Substitutions in a minibinder against a Hungatella tail assembly chaperone

The target was a tail assembly chaperone from Hungatella, possibly a single domain of it. The site was a largely helical surface rich in methionine and leucine, with adjoining loops and several polar side chains. All structures, and every gain, loss or tie in binding, were computed rather than measured.

Target sequence: MNYDLDEENVKVEPSVNGEEAMKKKRAPFAYWNVGGKEHKLKLTTSVICQLEDKYKCNLLNILQNSGGMPPLAIMLSITQGAMKTWEHGVKYTDVQEMFDKYCEEGGTQLSFMTDVLMPIYSVSGFFSEDQQTEMDRKLEEVKDVM

Starting binder sequence: QNEEERELEEALLEMFQEFQEDFQEEIDEILSSSDDDDFSDETQAALQQIFFDFFLAMRKFAVKFKKRLKRLRRRQ

The 76-residue binder met the target through two helices, with most contacts coming from the second. Each candidate was made from the best design so far, the incumbent, and compared with it. Substitutions were carried forward only when a candidate displaced the incumbent.

The first candidate changed binder Gln20 to Pro and Lys64 to Asn. Gln20, in the first helix, had grazed target Leu63, Gln64, Gly67 and Gly68, while Lys64, in the second, had rested on target Val142. Weaker binding was computed for the pair. Pro20 made no stable contact and Asn64 only brushed Val142. Proline may have disturbed the helix, although neither substitution was tested alone.

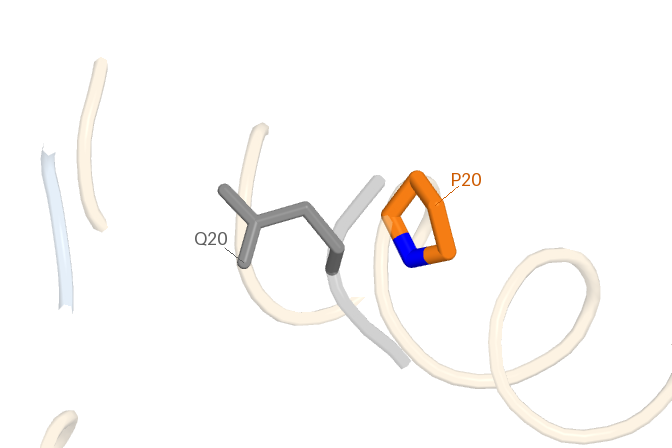
Gln20 to Pro, with the old binder overlaid on the new pose, the old side chain gray and the new one orange; target residues, blue in other close-ups, were too distant to draw. Dashes in these pictures mark polar contacts in a single prediction; only those that persist from model to model count as bonds in the text.

Two second-helix substitutions followed, Phe52 to Trp and Lys66 to Glu. Phe52 had lain against target Phe127, Gln131, Glu134 and Met135, and Lys66 had formed a salt bridge with target Asp115. The predicted verdict was reduced binding. Trp52 added target Lys138 and a hydrogen bond to the Gln131 backbone, but Glu66 lost the bridge. Placing one acid near another plausibly contributed.

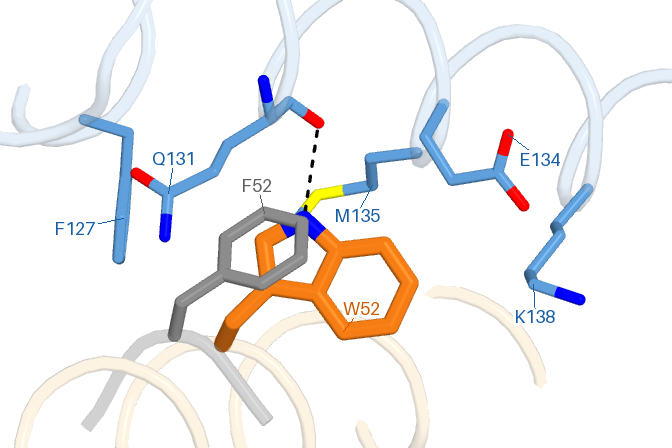
Phe52 to Trp, with target Phe127, Gln131, Glu134, Met135 and Lys138.

In the same helix, Leu56 to Asp was combined with Ala62 to Thr. Leu56 had touched target Met135, Lys138 and Leu139, and Ala62 had touched target Thr114. Predicted affinity fell far below the incumbent's. The complex could not be modelled reliably, so any cause was conjectural: aspartate may have put a charge among nonpolar groups, or threonine may have crowded a close approach.

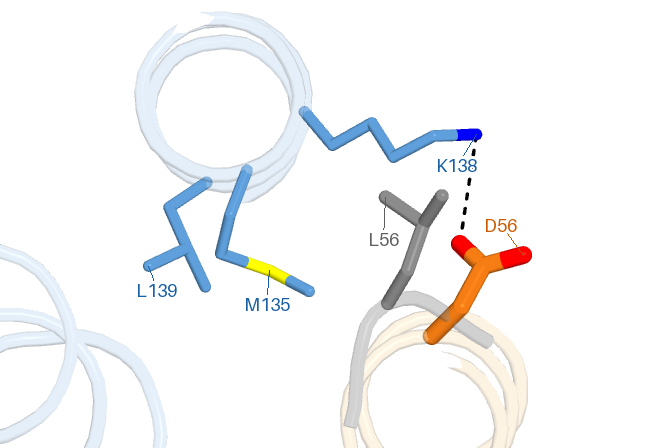
Leu56 to Asp, with target Met135, Lys138 and Leu139.

The next candidate changed Gln48 to Val and Met58 to Phe, also in the second helix. Gln48 had hydrogen-bonded to the backbone of target Phe126, and Met58 had contacted target Met118. Modelled affinity probably stayed level. Val48 met target Phe127, and Phe58 reached target Leu110 and Thr114 as well as Met118. Lost hydrogen bonds, including that between binder Arg59 and target Ser122, may have offset the added packing.

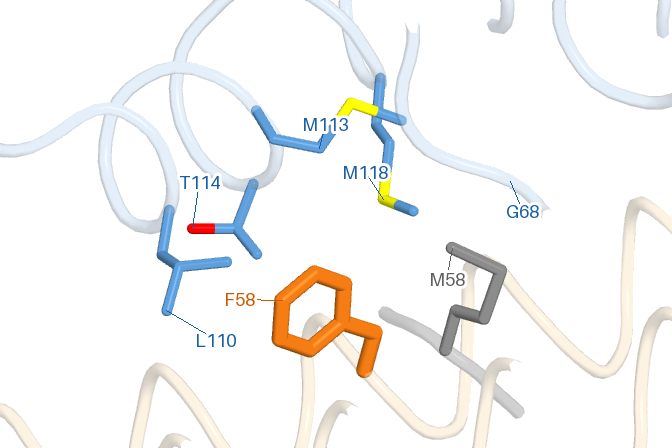
Met58 to Phe, with target Gly68, Leu110, Met113, Thr114 and Met118.

Binder Lys64 to Tyr replaced a side chain that had leaned on target Val142. By prediction, it was likely a wash. The tyrosine found no lasting partner, suggesting that the original contact mattered little or that new ones elsewhere compensated.

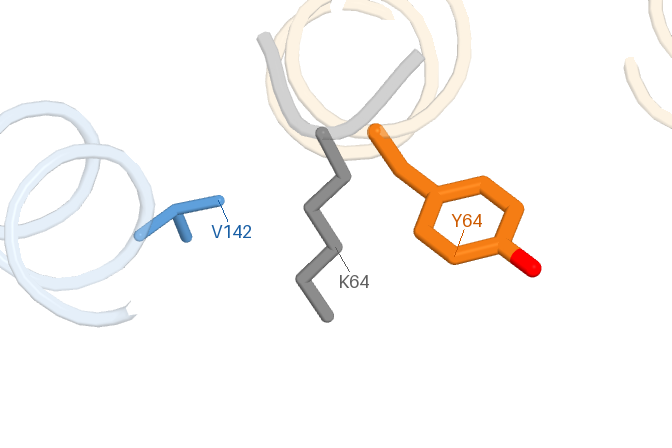
Lys64 to Tyr, with target Val142.

Binder Phe52 to Ala removed the ring that had covered target Phe127, Gln131, Glu134 and Met135. The modelled interface bound about as well as before. Ala52 kept only Phe127, while the first helix gained contacts with target Gly67 and Met69. Despite its many neighbors, the ring appeared dispensable.

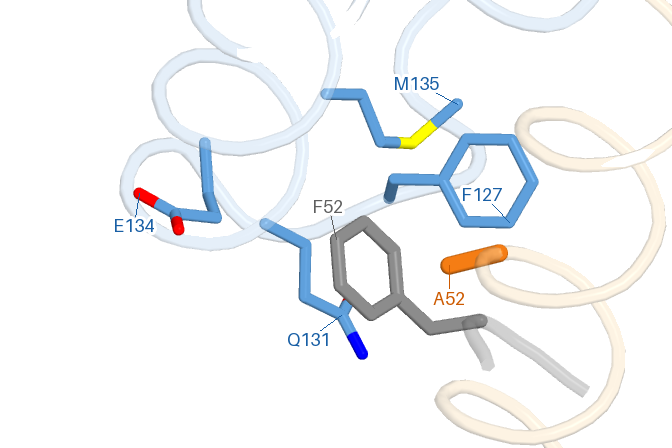
Phe52 to Ala, with target Phe127, Gln131, Glu134 and Met135.

Phe52 to Trp was then tested alone, enlarging the binder's ring against the same four target residues. The computation gave weaker binding. Trp52 again added target Lys138 and a hydrogen bond to the Gln131 backbone, so the contacts did not explain the decline. The result also meant that the earlier loss could not be assigned to Lys66 to Glu alone.

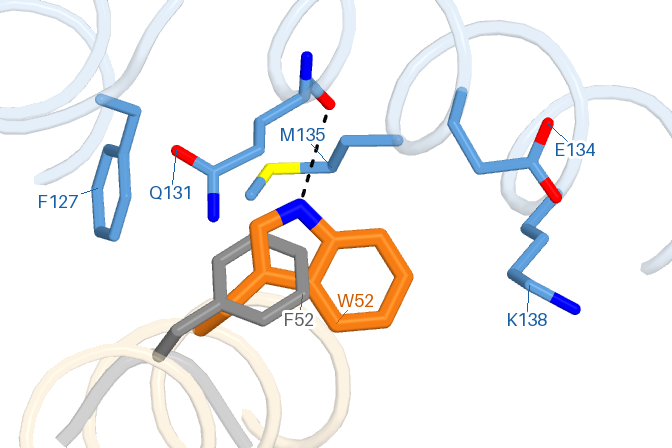
Phe52 to Trp, beside target Phe127, Gln131, Glu134, Met135 and Lys138.

Another candidate paired Phe23 to Glu in the first helix with Phe55 to Ser in the second. Phe23 had touched target Gln64, and Phe55 had sat among target Leu63, Met118, Tyr121, Ser122, Phe127 and Met135. The predicted verdict was greatly reduced binding. No dependable binding geometry emerged. A small polar serine probably could not fill that largely hydrophobic pocket, though its effect was not isolated.

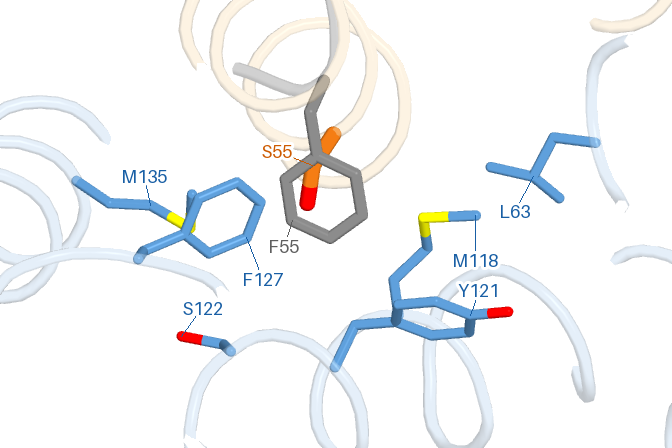
Phe55 to Ser, with target Leu63, Met118, Tyr121, Ser122, Phe127 and Met135.

Binder Phe52 to Tyr came next, with Arg59 to Met. Phe52 had occupied the patch around target Phe127 and Gln131, while Arg59, further along the helix, had contacted target Met118, Pro119 and Leu139 and hydrogen-bonded to Ser122. Predicted affinity fell sharply. The binder could not be placed with confidence. Methionine resembles arginine's nonpolar stem but lacks its charged, hydrogen-bonding tip, which offered one possible explanation.

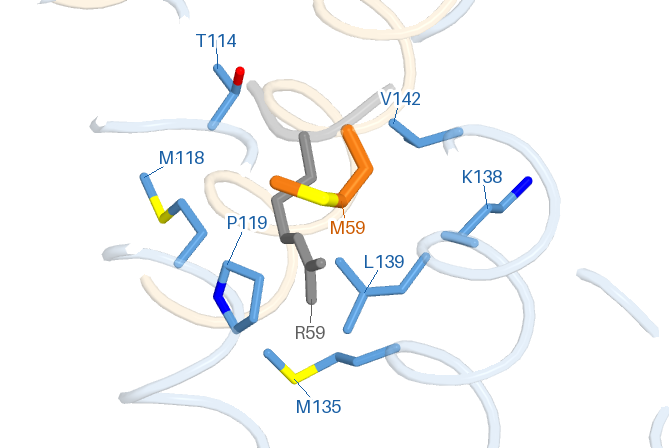
Arg59 to Met, with target residues including Met118, Pro119 and Leu139.

Binder Leu56 to Phe and Arg59 to Lys altered neighbors that had shared target Leu139, with the leucine also on target Met135 and Lys138 and the arginine bonded to target Ser122. Modelled affinity probably sank below the incumbent's. Phe56 kept leucine's partners, whereas Lys59 touched only target Met118 and Met135. Positive charge alone may have been insufficient at position 59, although the bulkier Phe56 could have contributed.

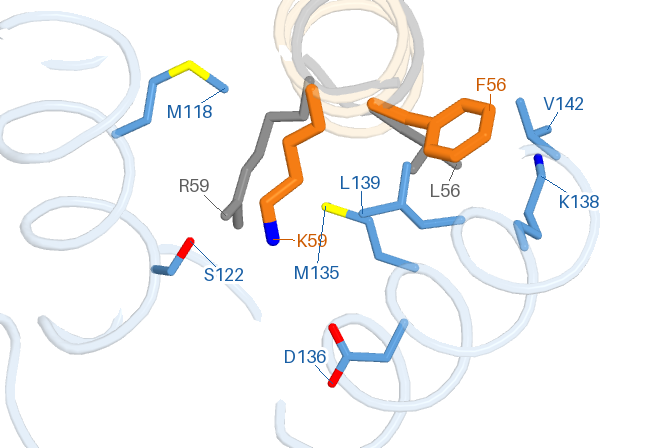
Arg59 to Lys and Leu56 to Phe, with target residues including Met118, Ser122, Met135 and Leu139.

Arg59 to Leu, made singly, replaced the binder residue that had spanned target Met118, Pro119, Ser122 and Leu139. The prediction marked it as a likely setback. Leu59 contacted target Met118, Lys138, Leu139 and Val142, but the Ser122 hydrogen bond vanished and the binder shifted. Arginine's combination of reach and polarity seemed important, consistent with the methionine and lysine candidates.

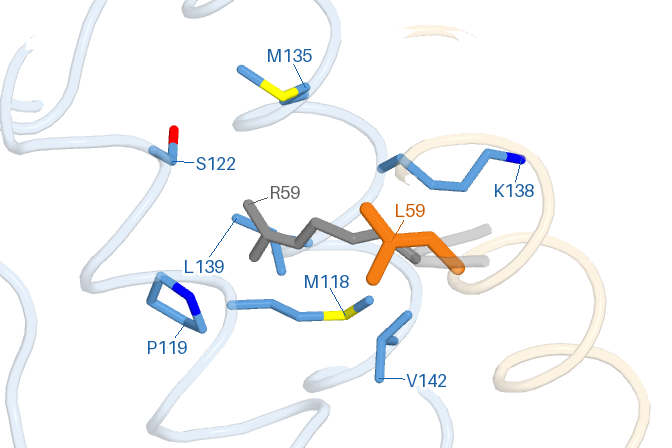
Arg59 to Leu, with target residues including Met118, Ser122, Leu139 and Val142.

Binder Phe23 to Ala trimmed the ring that had rested on target Gln64. The modelled interface bound better, and this candidate became the incumbent. Ala23 only skimmed Gln64, but binder Glu9 and Leu13 now reached target Leu110, and binder Phe16 reached target Gly68. Removing bulk may have let the first helix settle more closely.

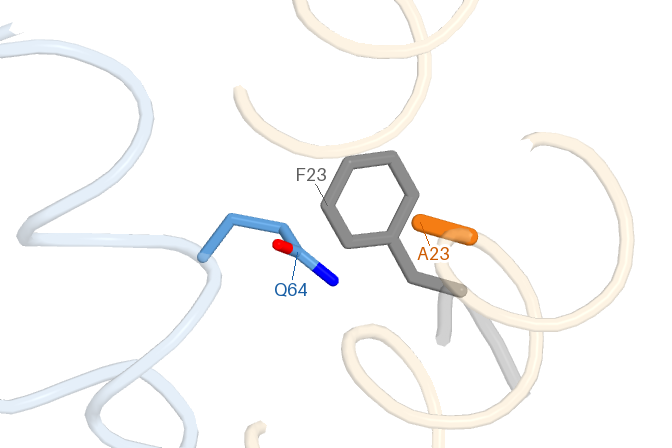
Phe23 to Ala, with target Gln64.

With Ala23 retained, the next substitution was Phe51 to Tyr in the second helix, where the ring had contacted target Leu60 and Gln64. Essentially unaltered binding was computed. Tyr51 kept both partners and hydrogen-bonded to target Asn61, perhaps gaining only enough to repay the cost of removing water from its hydroxyl.

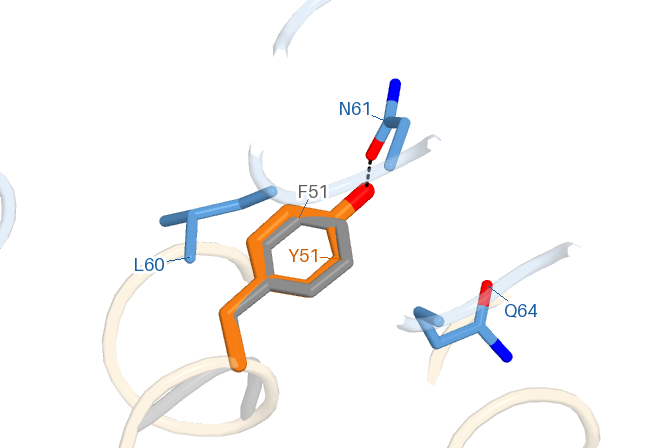
Phe51 to Tyr, with target Leu60, Asn61 and Gln64.

Binder Phe55 to Trp enlarged the ring that had been surrounded by target Leu63, Met118, Tyr121, Phe127 and Met135. The predicted verdict was much reduced binding. Trp55 kept the same neighbors, so its contacts did not account for the loss. The pocket may have fitted a phenyl ring too snugly to accept an indole without strain.

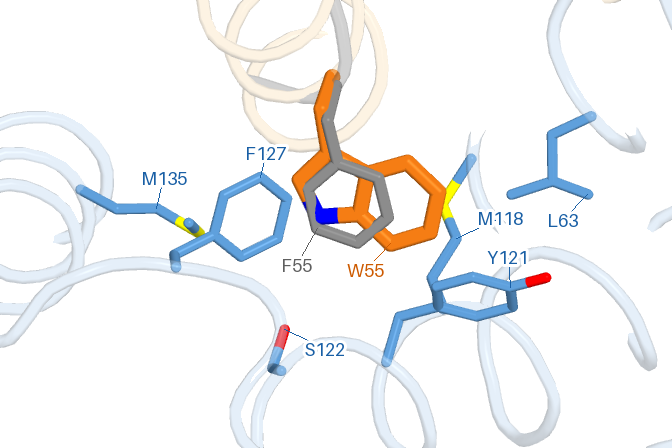
Phe55 to Trp, with target Leu63, Met118, Tyr121, Ser122, Phe127 and Met135.

Binder Gln20 to Ala was combined with Phe52 to Tyr. In the incumbent, Gln20 had hydrogen-bonded to target Gln64, and Phe52 still lay on target Phe127, Gln131, Glu134 and Met135. Predicted affinity stayed about level. Tyr52 added hydrogen bonds to Glu134 and the backbones of Gln131 and Met135, while Ala20 simply touched target Gly67. A gain at one position may have cancelled a loss at the other.

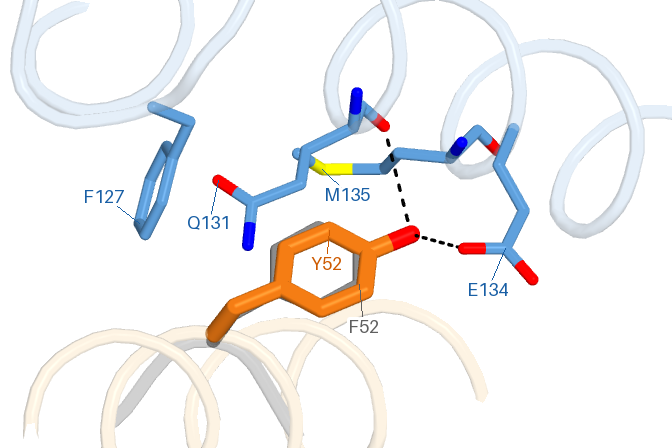
Phe52 to Tyr, with target Phe127, Gln131, Glu134 and Met135.

Binder Leu56 to Ala shortened a side chain that had pressed against target Met135 and Lys138. Modelled affinity probably dropped below the incumbent's. Ala56 retained both partners but presumably buried less of their nonpolar surface.

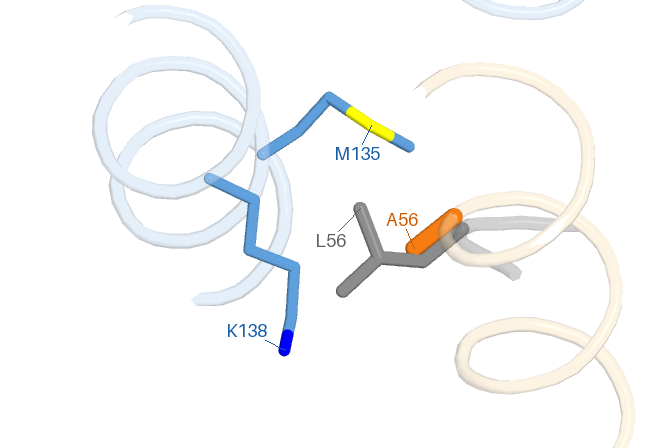
Leu56 to Ala, with target Met135 and Lys138.

Binder Phe51 to Gln was paired with Phe52 to Tyr. The first ring had touched target Leu60 and Gln64, and the second target Phe127, Gln131, Glu134 and Met135. The pair was predicted to be a likely improvement and became the incumbent. Gln51 kept Leu60 and hydrogen-bonded to target Asn61, while Tyr52 again bonded to Glu134 and the Gln131 and Met135 backbones. Polar groups may have suited these partly polar patches, but neither substitution could be credited alone.

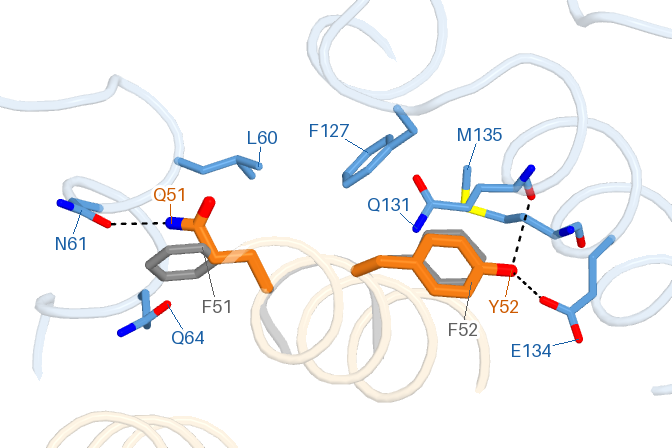
Phe51 to Gln and Phe52 to Tyr, with target residues including Leu60, Asn61, Gln131, Glu134 and Met135.

The best design overall carried Phe23 to Ala, Phe51 to Gln and Phe52 to Tyr. It was predicted to bind far better than the starting design, and its interface was modelled with confidence.

Final binder sequence: QNEEERELEEALLEMFQEFQEDAQEEIDEILSSSDDDDFSDETQAALQQIQYDFFLAMRKFAVKFKKRLKRLRRRQ

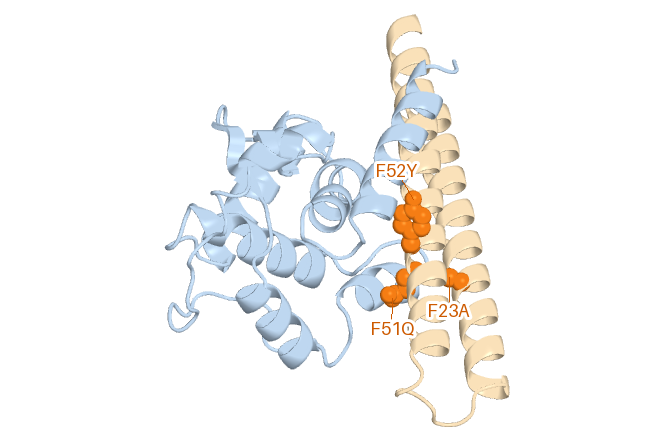
The final complex, with the target pale blue, the binder pale orange and the side chains that differed from the start as orange spheres.

The predictions favored a binder anchored by its second helix: phenylalanine at 55 in the hydrophobic pocket, leucine at 56 against target Met135 and Lys138, and arginine at 59 lying along target Met118 and bonding to Ser122. Every candidate that altered one of these was predicted to bind worse, and single substitutions argued specifically against tryptophan at 55, alanine at 56 and leucine at 59. In the first helix, Leu12, Leu13 and Phe16 supplied nonpolar contacts around target Leu110 and Met113, though they were never varied.

Around that core, the predictions favored a small residue at binder position 23, and glutamine at 51 together with tyrosine at 52, with Gln20 retained. They tolerated tyrosine at 64 and the pairing of valine at 48 with phenylalanine at 58. They disfavored tryptophan at 52 and, on the weaker evidence of paired substitutions, proline at 20, aspartate at 56 and glutamate at 66 opposite target Asp115.